A methionine on a helix of the target, with a histidine and a lysine nearby, sat in the middle of a site that stretched across to a β-strand. The target was an OmpR/PhoB-type domain-containing protein from the Microgenomates group, and the binder was a nanobody. All structures and changes in binding were computed, not measured.

Target sequence: MIVERGGKQISLTKTEFDLLHFLMKNSGRVMTRETILNKIWLYSPDIESRVVDVYVGYLRKKIDKGRNNKLIQSIRGFGYTIREEKRAAVAAK

Starting nanobody, numbered sequentially rather than by an antibody scheme: QVQLQESGGGLVQAGGSLRLSCAASGSISSSNYMTWYRQAPGKQREWVATMYVGGIAMYASSVEGRFTLSRDNAKNTVYLQMNSLKPEDTAVYYCNLKVGGREYWGQGTQVTVSS

Predicted structure:
């Protein structure tokens, strides 16, 4: 599955694609690690929530690394969000 | 109230190109995403591509490398550039907008690719 950012093509695995899609659909909302785990991994009892952090790391490496405008933001103690909506509100200043 | 208008469909020979437009009227918050779907006669409606915030575009594998999304924020318009068209791309193309939990559909535009 192919994703573009700024006209550049980026190849994602199925899991990375589903994770990015989920975060983008919910841009501006904080998705907890547990919510992400349940949505993407169907809450398998053998999978710890740390797997969410690992895959977010993979996504950041592919879509945010080397860019000034980071899309994926960590909310310490909670989870992850897409920042674009928050930056637009702050930039109105 | 948001209204969507697709345009740019038509008849084209295989290998040709078309550019579809989906223009949204009305005031739209920045937290939105636009999706193109298509439906050929006798088939289920199929996801084609979605334009998200931050310039993120996602494509179905069936159109990878041939179709490109772009957006003109000043006109609230998303474009689908369709290159290297094939007869199997023949369908009615629908624009869909999701914003703030609401969903809007255009009326569709016919794309016909002759061999």

CDR2 supplied most of the starting interface. Its Tyr52 lay against target Met24 and Lys25 and hydrogen-bonded to His21, its Ile56 met target Arg5, Met24 and Leu71, and its Met58 nestled among target Val3, Phe17, Leu20 and His21. Binder Ala57 paired backbone to backbone with target Glu4.

## Design 1: Ser31

Ser31→Leu, in CDR1, was predicted to improve binding. The serine had grazed target Ser27, and the leucine made no lasting contact, so local contacts did not explain the gain. Elsewhere, binder Trp47 and Tyr52 settled against target His21, and binder Glu64 against target Met1. Leu31 was carried forward.

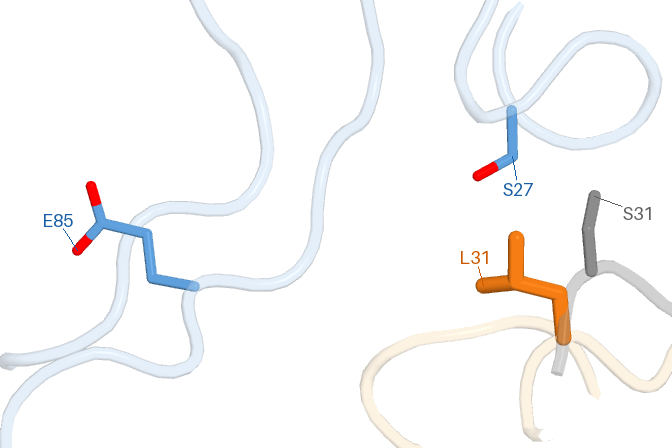
Ser31→Leu near target Ser27 and Glu85, with the old side chain gray, the new one orange and target residues blue. Throughout, dashed lines are the polar contacts of just the one model drawn; the text counts only contacts that most of the models share.

## Design 2: Ser30 and Tyr52

Ser30→Tyr with Tyr52→Asn brought a large predicted loss. Ser30 had no stable contact to give up, whereas Tyr52 had covered target His21, Met24 and Lys25. The variant could not be placed reliably on the target. Loss of the ring was the likelier cause, although the swaps were not separated.

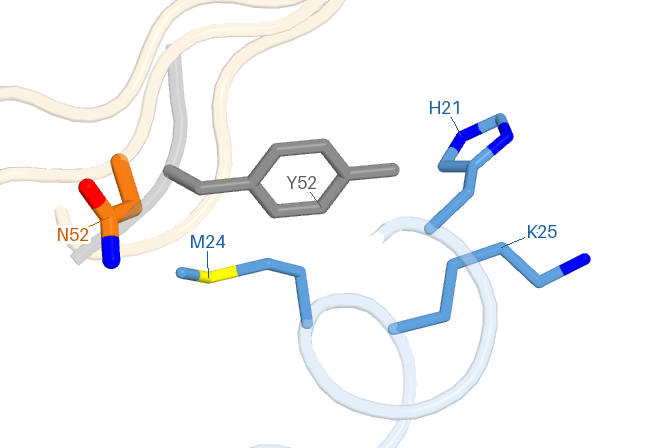
Tyr52→Asn, overlaid on the earlier pose, with target His21, Met24 and Lys25.

## Design 3: Ser30 and Tyr52

Predicted affinity decreased sharply with Ser30→Glu and Tyr52→Glu, and no trustworthy pose emerged. A glutamate at 52 might seem a partner for target Lys25, but it would also put a charge against nonpolar Met24 and remove a broad packing surface.

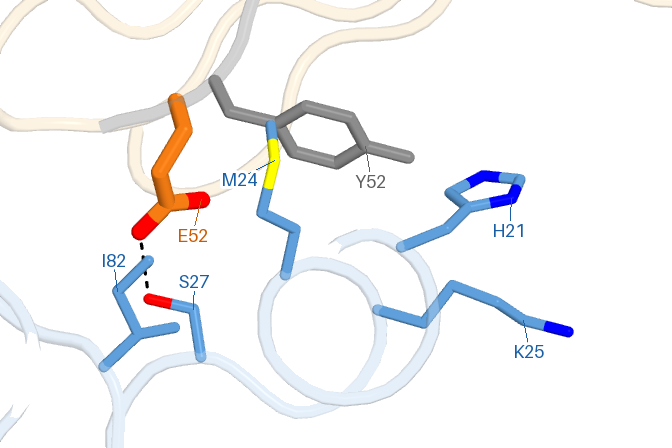
Tyr52→Glu with target His21, Met24, Lys25, Ser27 and Ile82.

## Design 4: Tyr52 and Ile56

Together, Tyr52→Glu and Ile56→Val were predicted to weaken binding greatly, leaving the pose uncertain. Valine trimmed only a carbon from the side chain facing target Arg5, Met24 and Leu71. Suspicion fell on the more drastic Glu52, shared with the previous design.

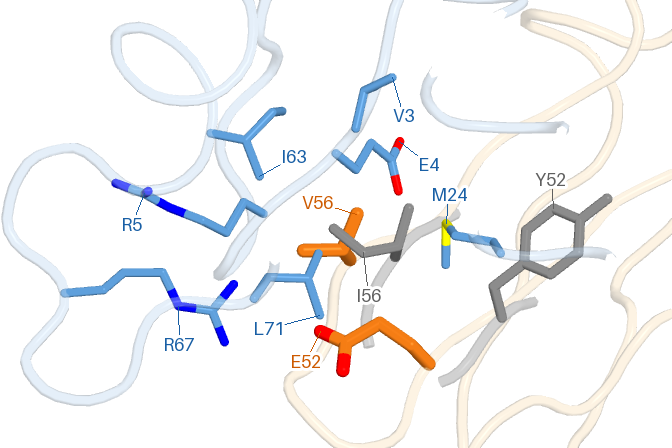
Ile56→Val and Tyr52→Glu with target residues including Arg5, Met24 and Leu71.

## Design 5: Gly55 and Ala57

Gly55→Val and Ala57→Ser were predicted to destabilize the complex. Where glycine had only brushed the target, Val55 leaned on its Arg5 and formed a backbone hydrogen bond with its Gly6, while Ser57 kept the pairing with target Glu4. However, the nanobody shifted, and its Tyr52 left target His21 and Lys25 for Ser27 and Ile82. That displacement may have outweighed the new contacts.

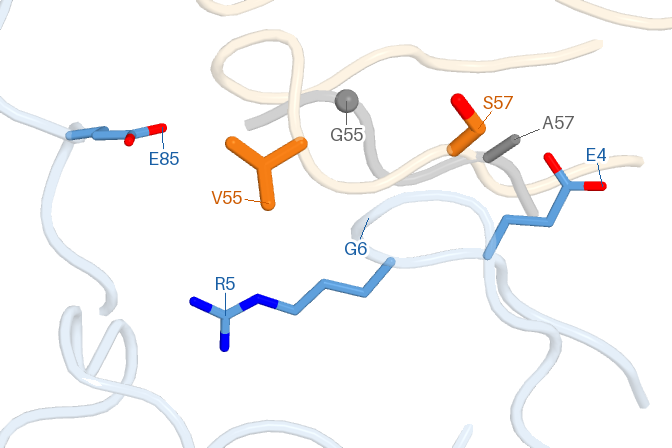
Gly55→Val and Ala57→Ser with target Glu4, Arg5, Gly6 and Glu85.

## Design 6: Tyr52 and Ala57

Tyr52→Leu with Ala57→Asn was predicted to impair binding severely, and the model settled on no dependable pose. Leucine is nonpolar but lacks the flat face that tyrosine had laid on the target helix. Asparagine might also have disturbed the backbone pairing with target Glu4.

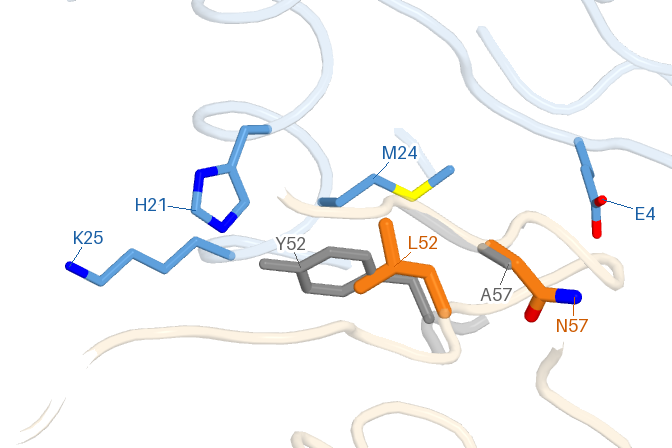
Tyr52→Leu and Ala57→Asn with target Glu4, His21, Met24 and Lys25.

## Design 7: Ser30

Ser30→Gly left predicted affinity about the same. Neither residue engaged the target steadily, and binder Val53 lost contact with target Glu84 at little apparent cost. Design 1 remained the best design so far.

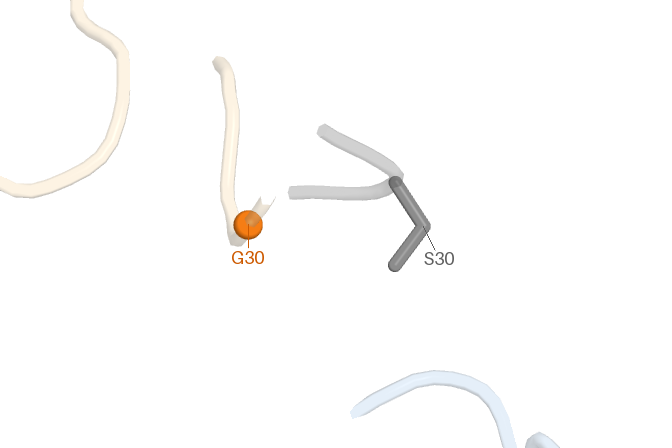
Ser30→Gly, with the old binder overlaid on the new pose and no target residue near enough to draw.

## Design 8: Gly54 and Tyr59

A large predicted loss followed Gly54→Leu and Tyr59→Leu. Leu54 reached target Leu71, Arg83 and Glu85, in a region that glycine had only skimmed. Leu59 gained a backbone bond with target Ile2 but lost the tyrosine's hydrogen bond to Glu4. Despite further new hydrogen bonds, binder Trp47 and Tyr52 parted from target His21 and Lys25, respectively. The new contacts apparently did not repay the old, and either swap could have been responsible.

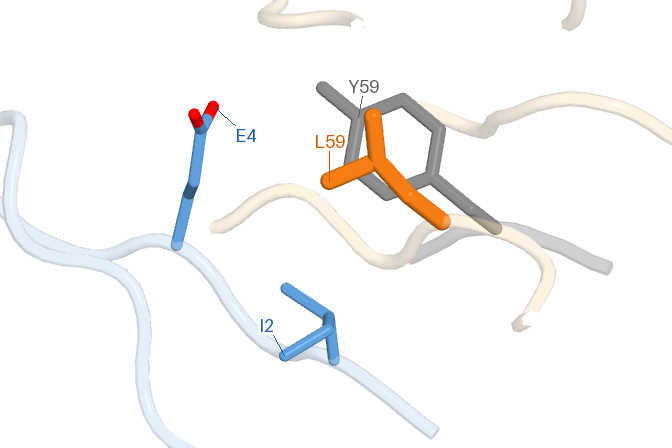
Tyr59→Leu with target Ile2 and Glu4.

## Design 9: Ser30

Ser30→Trp was predicted to weaken binding. Serine had made no steady contact, and the much larger indole merely grazed target Ala89. It found no pocket to fill, though the contacts offered no clear reason for a loss.

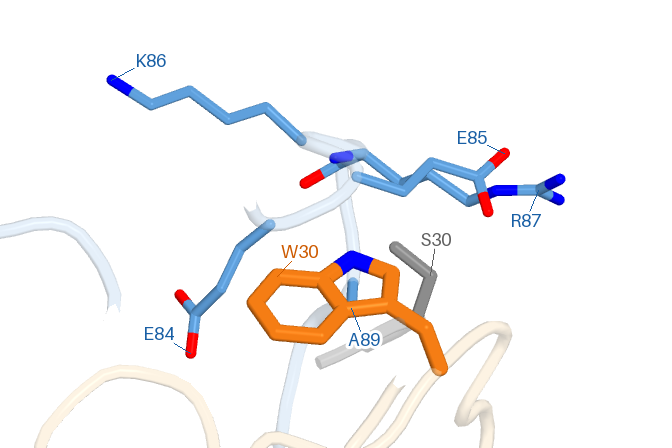
Ser30→Trp, with the old binder overlaid on the new pose, near target Glu84 to Arg87 and Ala89.

## Design 10: Ile56

Ile56→Tyr alone decreased predicted affinity steeply, and no reliable pose remained. Isoleucine had fitted between target Arg5, Met24 and Leu71, a space probably too tight for a long, rigid ring with a polar tip.

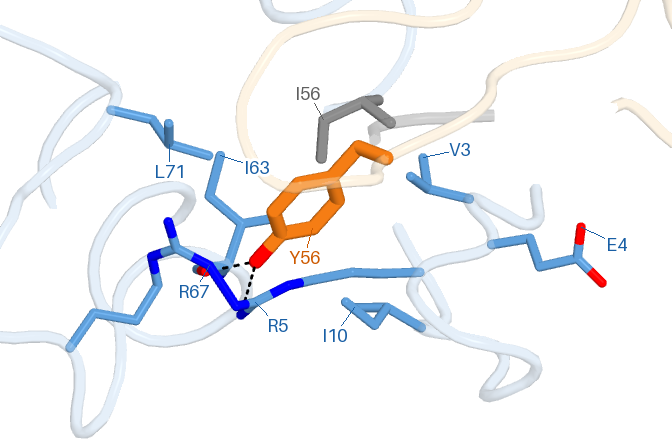
Ile56→Tyr with target residues including Val3, Arg5, Ile63 and Leu71.

## Design 11: Tyr52 and Gly55

Tyr52→Phe and Gly55→Asp were predicted to strengthen binding. Phe52 gave up the hydrogen bond to target His21 but still covered His21, Met24 and Lys25, suggesting that the ring mattered more than the hydroxyl. Asp55 added a backbone bond with target Gly6, as Val55 had, but here the ring stayed in place. Neither swap could be credited alone, and both joined Leu31 in the best design so far.

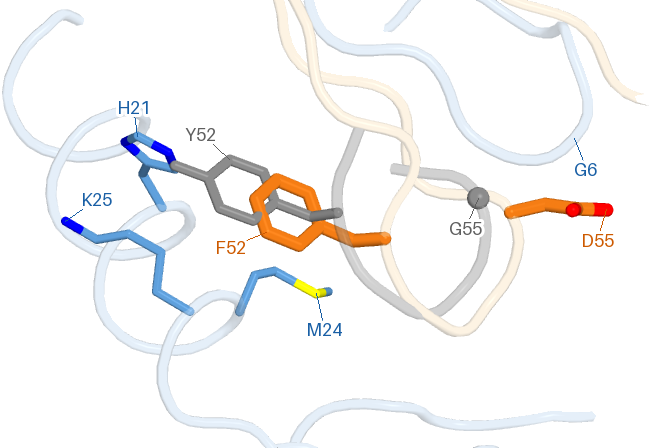
Tyr52→Phe and Gly55→Asp with target Gly6, His21, Met24 and Lys25.

## Design 12: Met58 and Tyr59

Met58→Thr with Tyr59→Ile gave a predicted loss. Methionine had reached into the largely nonpolar patch of target Val3, Phe17, Leu20 and His21, whereas the short threonine met only target Met1. Ile59 traded the hydrogen bond to target Glu4 for a backbone bond with Ile2, and binder Glu64 lost contacts with target Met1 and Ile2. Both swaps plausibly contributed.

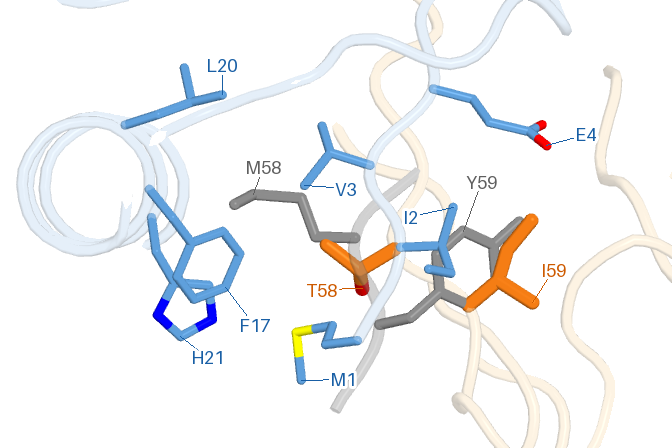
Met58→Thr and Tyr59→Ile with target Met1 to Glu4, Phe17, Leu20 and His21.

## Design 13: Tyr33 and Phe52

Tyr33→Phe and Phe52→Leu were predicted to destabilize the complex markedly. Without a hydroxyl, Phe33 lost the hydrogen bond that Tyr33 then made to target Ser27, and rested against Ser27, Ile82 and Arg83. Leu52 touched target Leu20 and Met24 but not His21 or Lys25. The pose moved, drawing binder Ile56 off target Met24 and Leu71. This again fitted a need for an aromatic ring at 52, without isolating it.

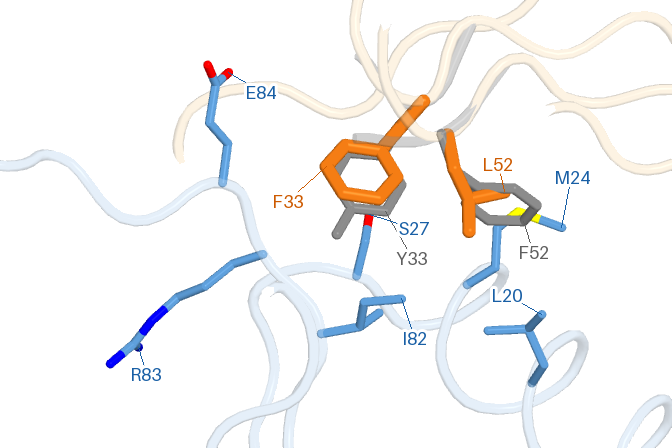
Tyr33→Phe and Phe52→Leu, with the old binder overlaid on the new pose, near target Leu20, Met24, Ser27 and Ile82.

## Design 14: Val53

Val53→Ile made no appreciable difference to predicted binding. Both side chains rested on target Glu84, and the extra carbon found no new partner. Valine was retained.

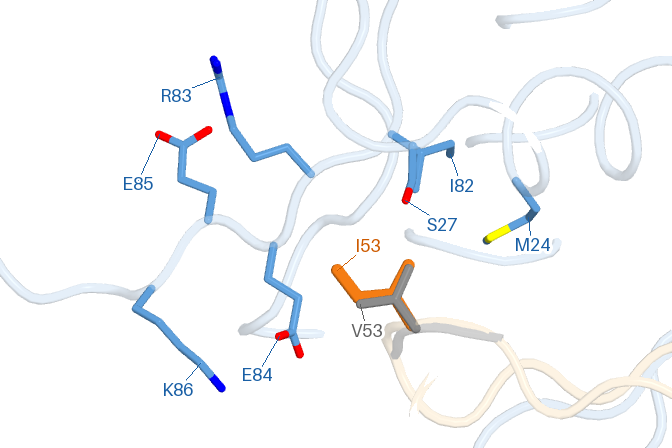
Val53→Ile with target residues including Met24, Ile82 and Glu84.

## Design 15: Asn32 and Tyr59

Predicted affinity decreased with Asn32→Gln and Tyr59→Ile. Position 32 made no lasting contact before or after. As in design 12, Ile59 bonded to the backbone of target Ile2, the hydrogen bond to target Glu4 disappeared, and binder Glu64 lost contacts with target Met1 and Ile2. Since Met58 was intact this time, the repetition suggested that Tyr59 mattered in itself.

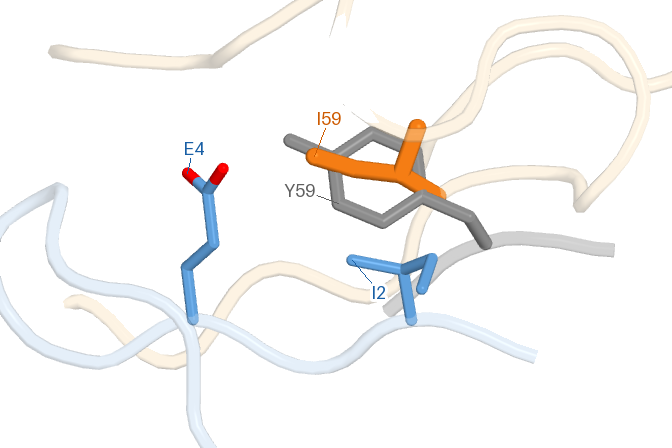
Tyr59→Ile with target Ile2 and Glu4.

## Design 16: Asn32

Asn32→Pro was predicted to impair binding greatly. Asparagine had not held the target, and proline scarcely reached its Glu84. Yet the nanobody shifted, its Phe52 leaving target His21 and Lys25 and its Tyr33 losing the bond to target Ser27. Proline restricts the backbone and may have reshaped CDR1.

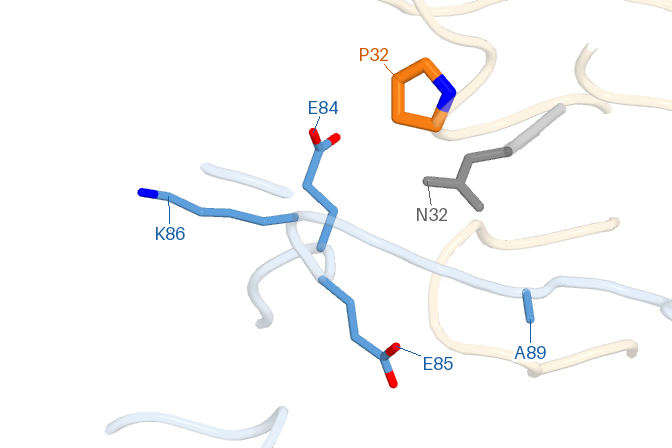
Asn32→Pro with target Glu84, Glu85, Lys86 and Ala89.

## Design 17: Ile28 and Ile56

Ile28→Val with Ile56→Val produced a predicted gain. Position 28 stayed out of steady contact, while Val56 kept target Arg5 and Met24 and released Leu71. Binder Tyr33 exchanged its bond to target Ser27 for packing against Lys25. These contacts did not clearly explain the gain or assign it to either swap, but the tolerance of Val56 further implicated Glu52 in design 4. Both valines were carried forward.

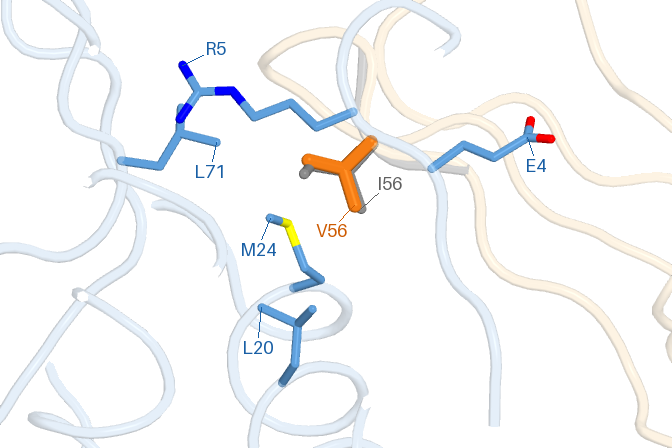
Ile56→Val with target Glu4, Arg5, Leu20, Met24 and Leu71.

## Design 18: Val53 and Lys98

Val53→Ile and the CDR3 swap Lys98→Tyr were predicted to weaken binding substantially. Ile53 touched target Met24 as well as Glu84, and Tyr98, unlike the lysine, lay against target Lys25. Meanwhile binder Phe52 lost Lys25, Trp47 left target His21, and Tyr59 lost its hydrogen bond to target Glu4. Because Val53→Ile had been neutral earlier, Tyr98 was the likelier cause, perhaps by competing with Phe52.

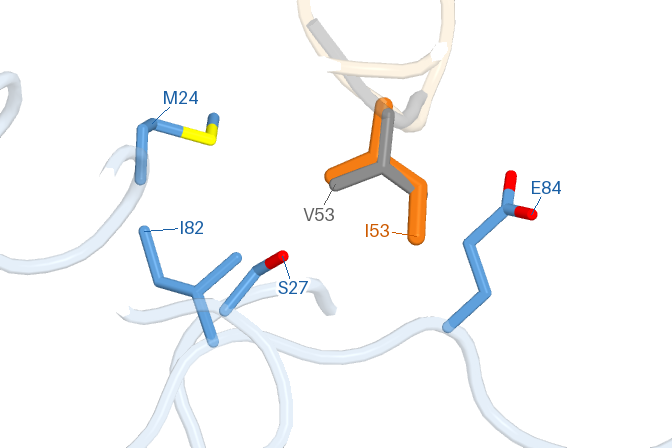
Val53→Ile with target Met24, Ser27, Ile82 and Glu84.

## What the target wanted

Design 17 was the best overall, a large predicted gain over the start with a confidently modelled interface. It carried Ile28→Val, Ser31→Leu, Tyr52→Phe, Gly55→Asp and Ile56→Val.

Final sequence: QVQLQESGGGLVQAGGSLRLSCAASGSVSSLNYMTWYRQAPGKQREWVATMFVGDVAMYASSVEGRFTLSRDNAKNTVYLQMNSLKPEDTAVYYCNLKVGGREYWGQGTQVTVSS

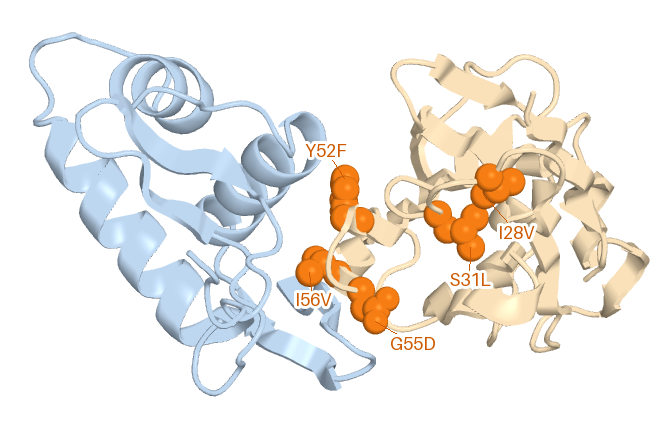
The final complex, with the target pale blue, the binder pale orange and side chains that differ from the start as orange spheres.

The predictions favored a CDR2 bridging the target's helix and strand. Against the helix, this meant an aromatic ring at binder position 52 over target His21, Met24 and Lys25, a compact branched side chain at 56, and probably the long, nonpolar Met58 reaching target Phe17 and Leu20. Along the strand and its adjoining loop, it meant backbone bonds from binder Asp55 and Ala57 to target Gly6 and Glu4, with binder Tyr59 also hydrogen-bonding to Glu4. The nanobody's Tyr33, Trp47, Val53 and Glu64 completed the rim, and leucine was preferred to serine at 31 for no evident reason.

The predictions disfavored tyrosine at 56, proline at 32, tryptophan at 30, and every design lacking a ring at 52 or 59. New contacts at the edges brought no predicted benefit in any design where the ring at 52 lost part of its hold on the helix.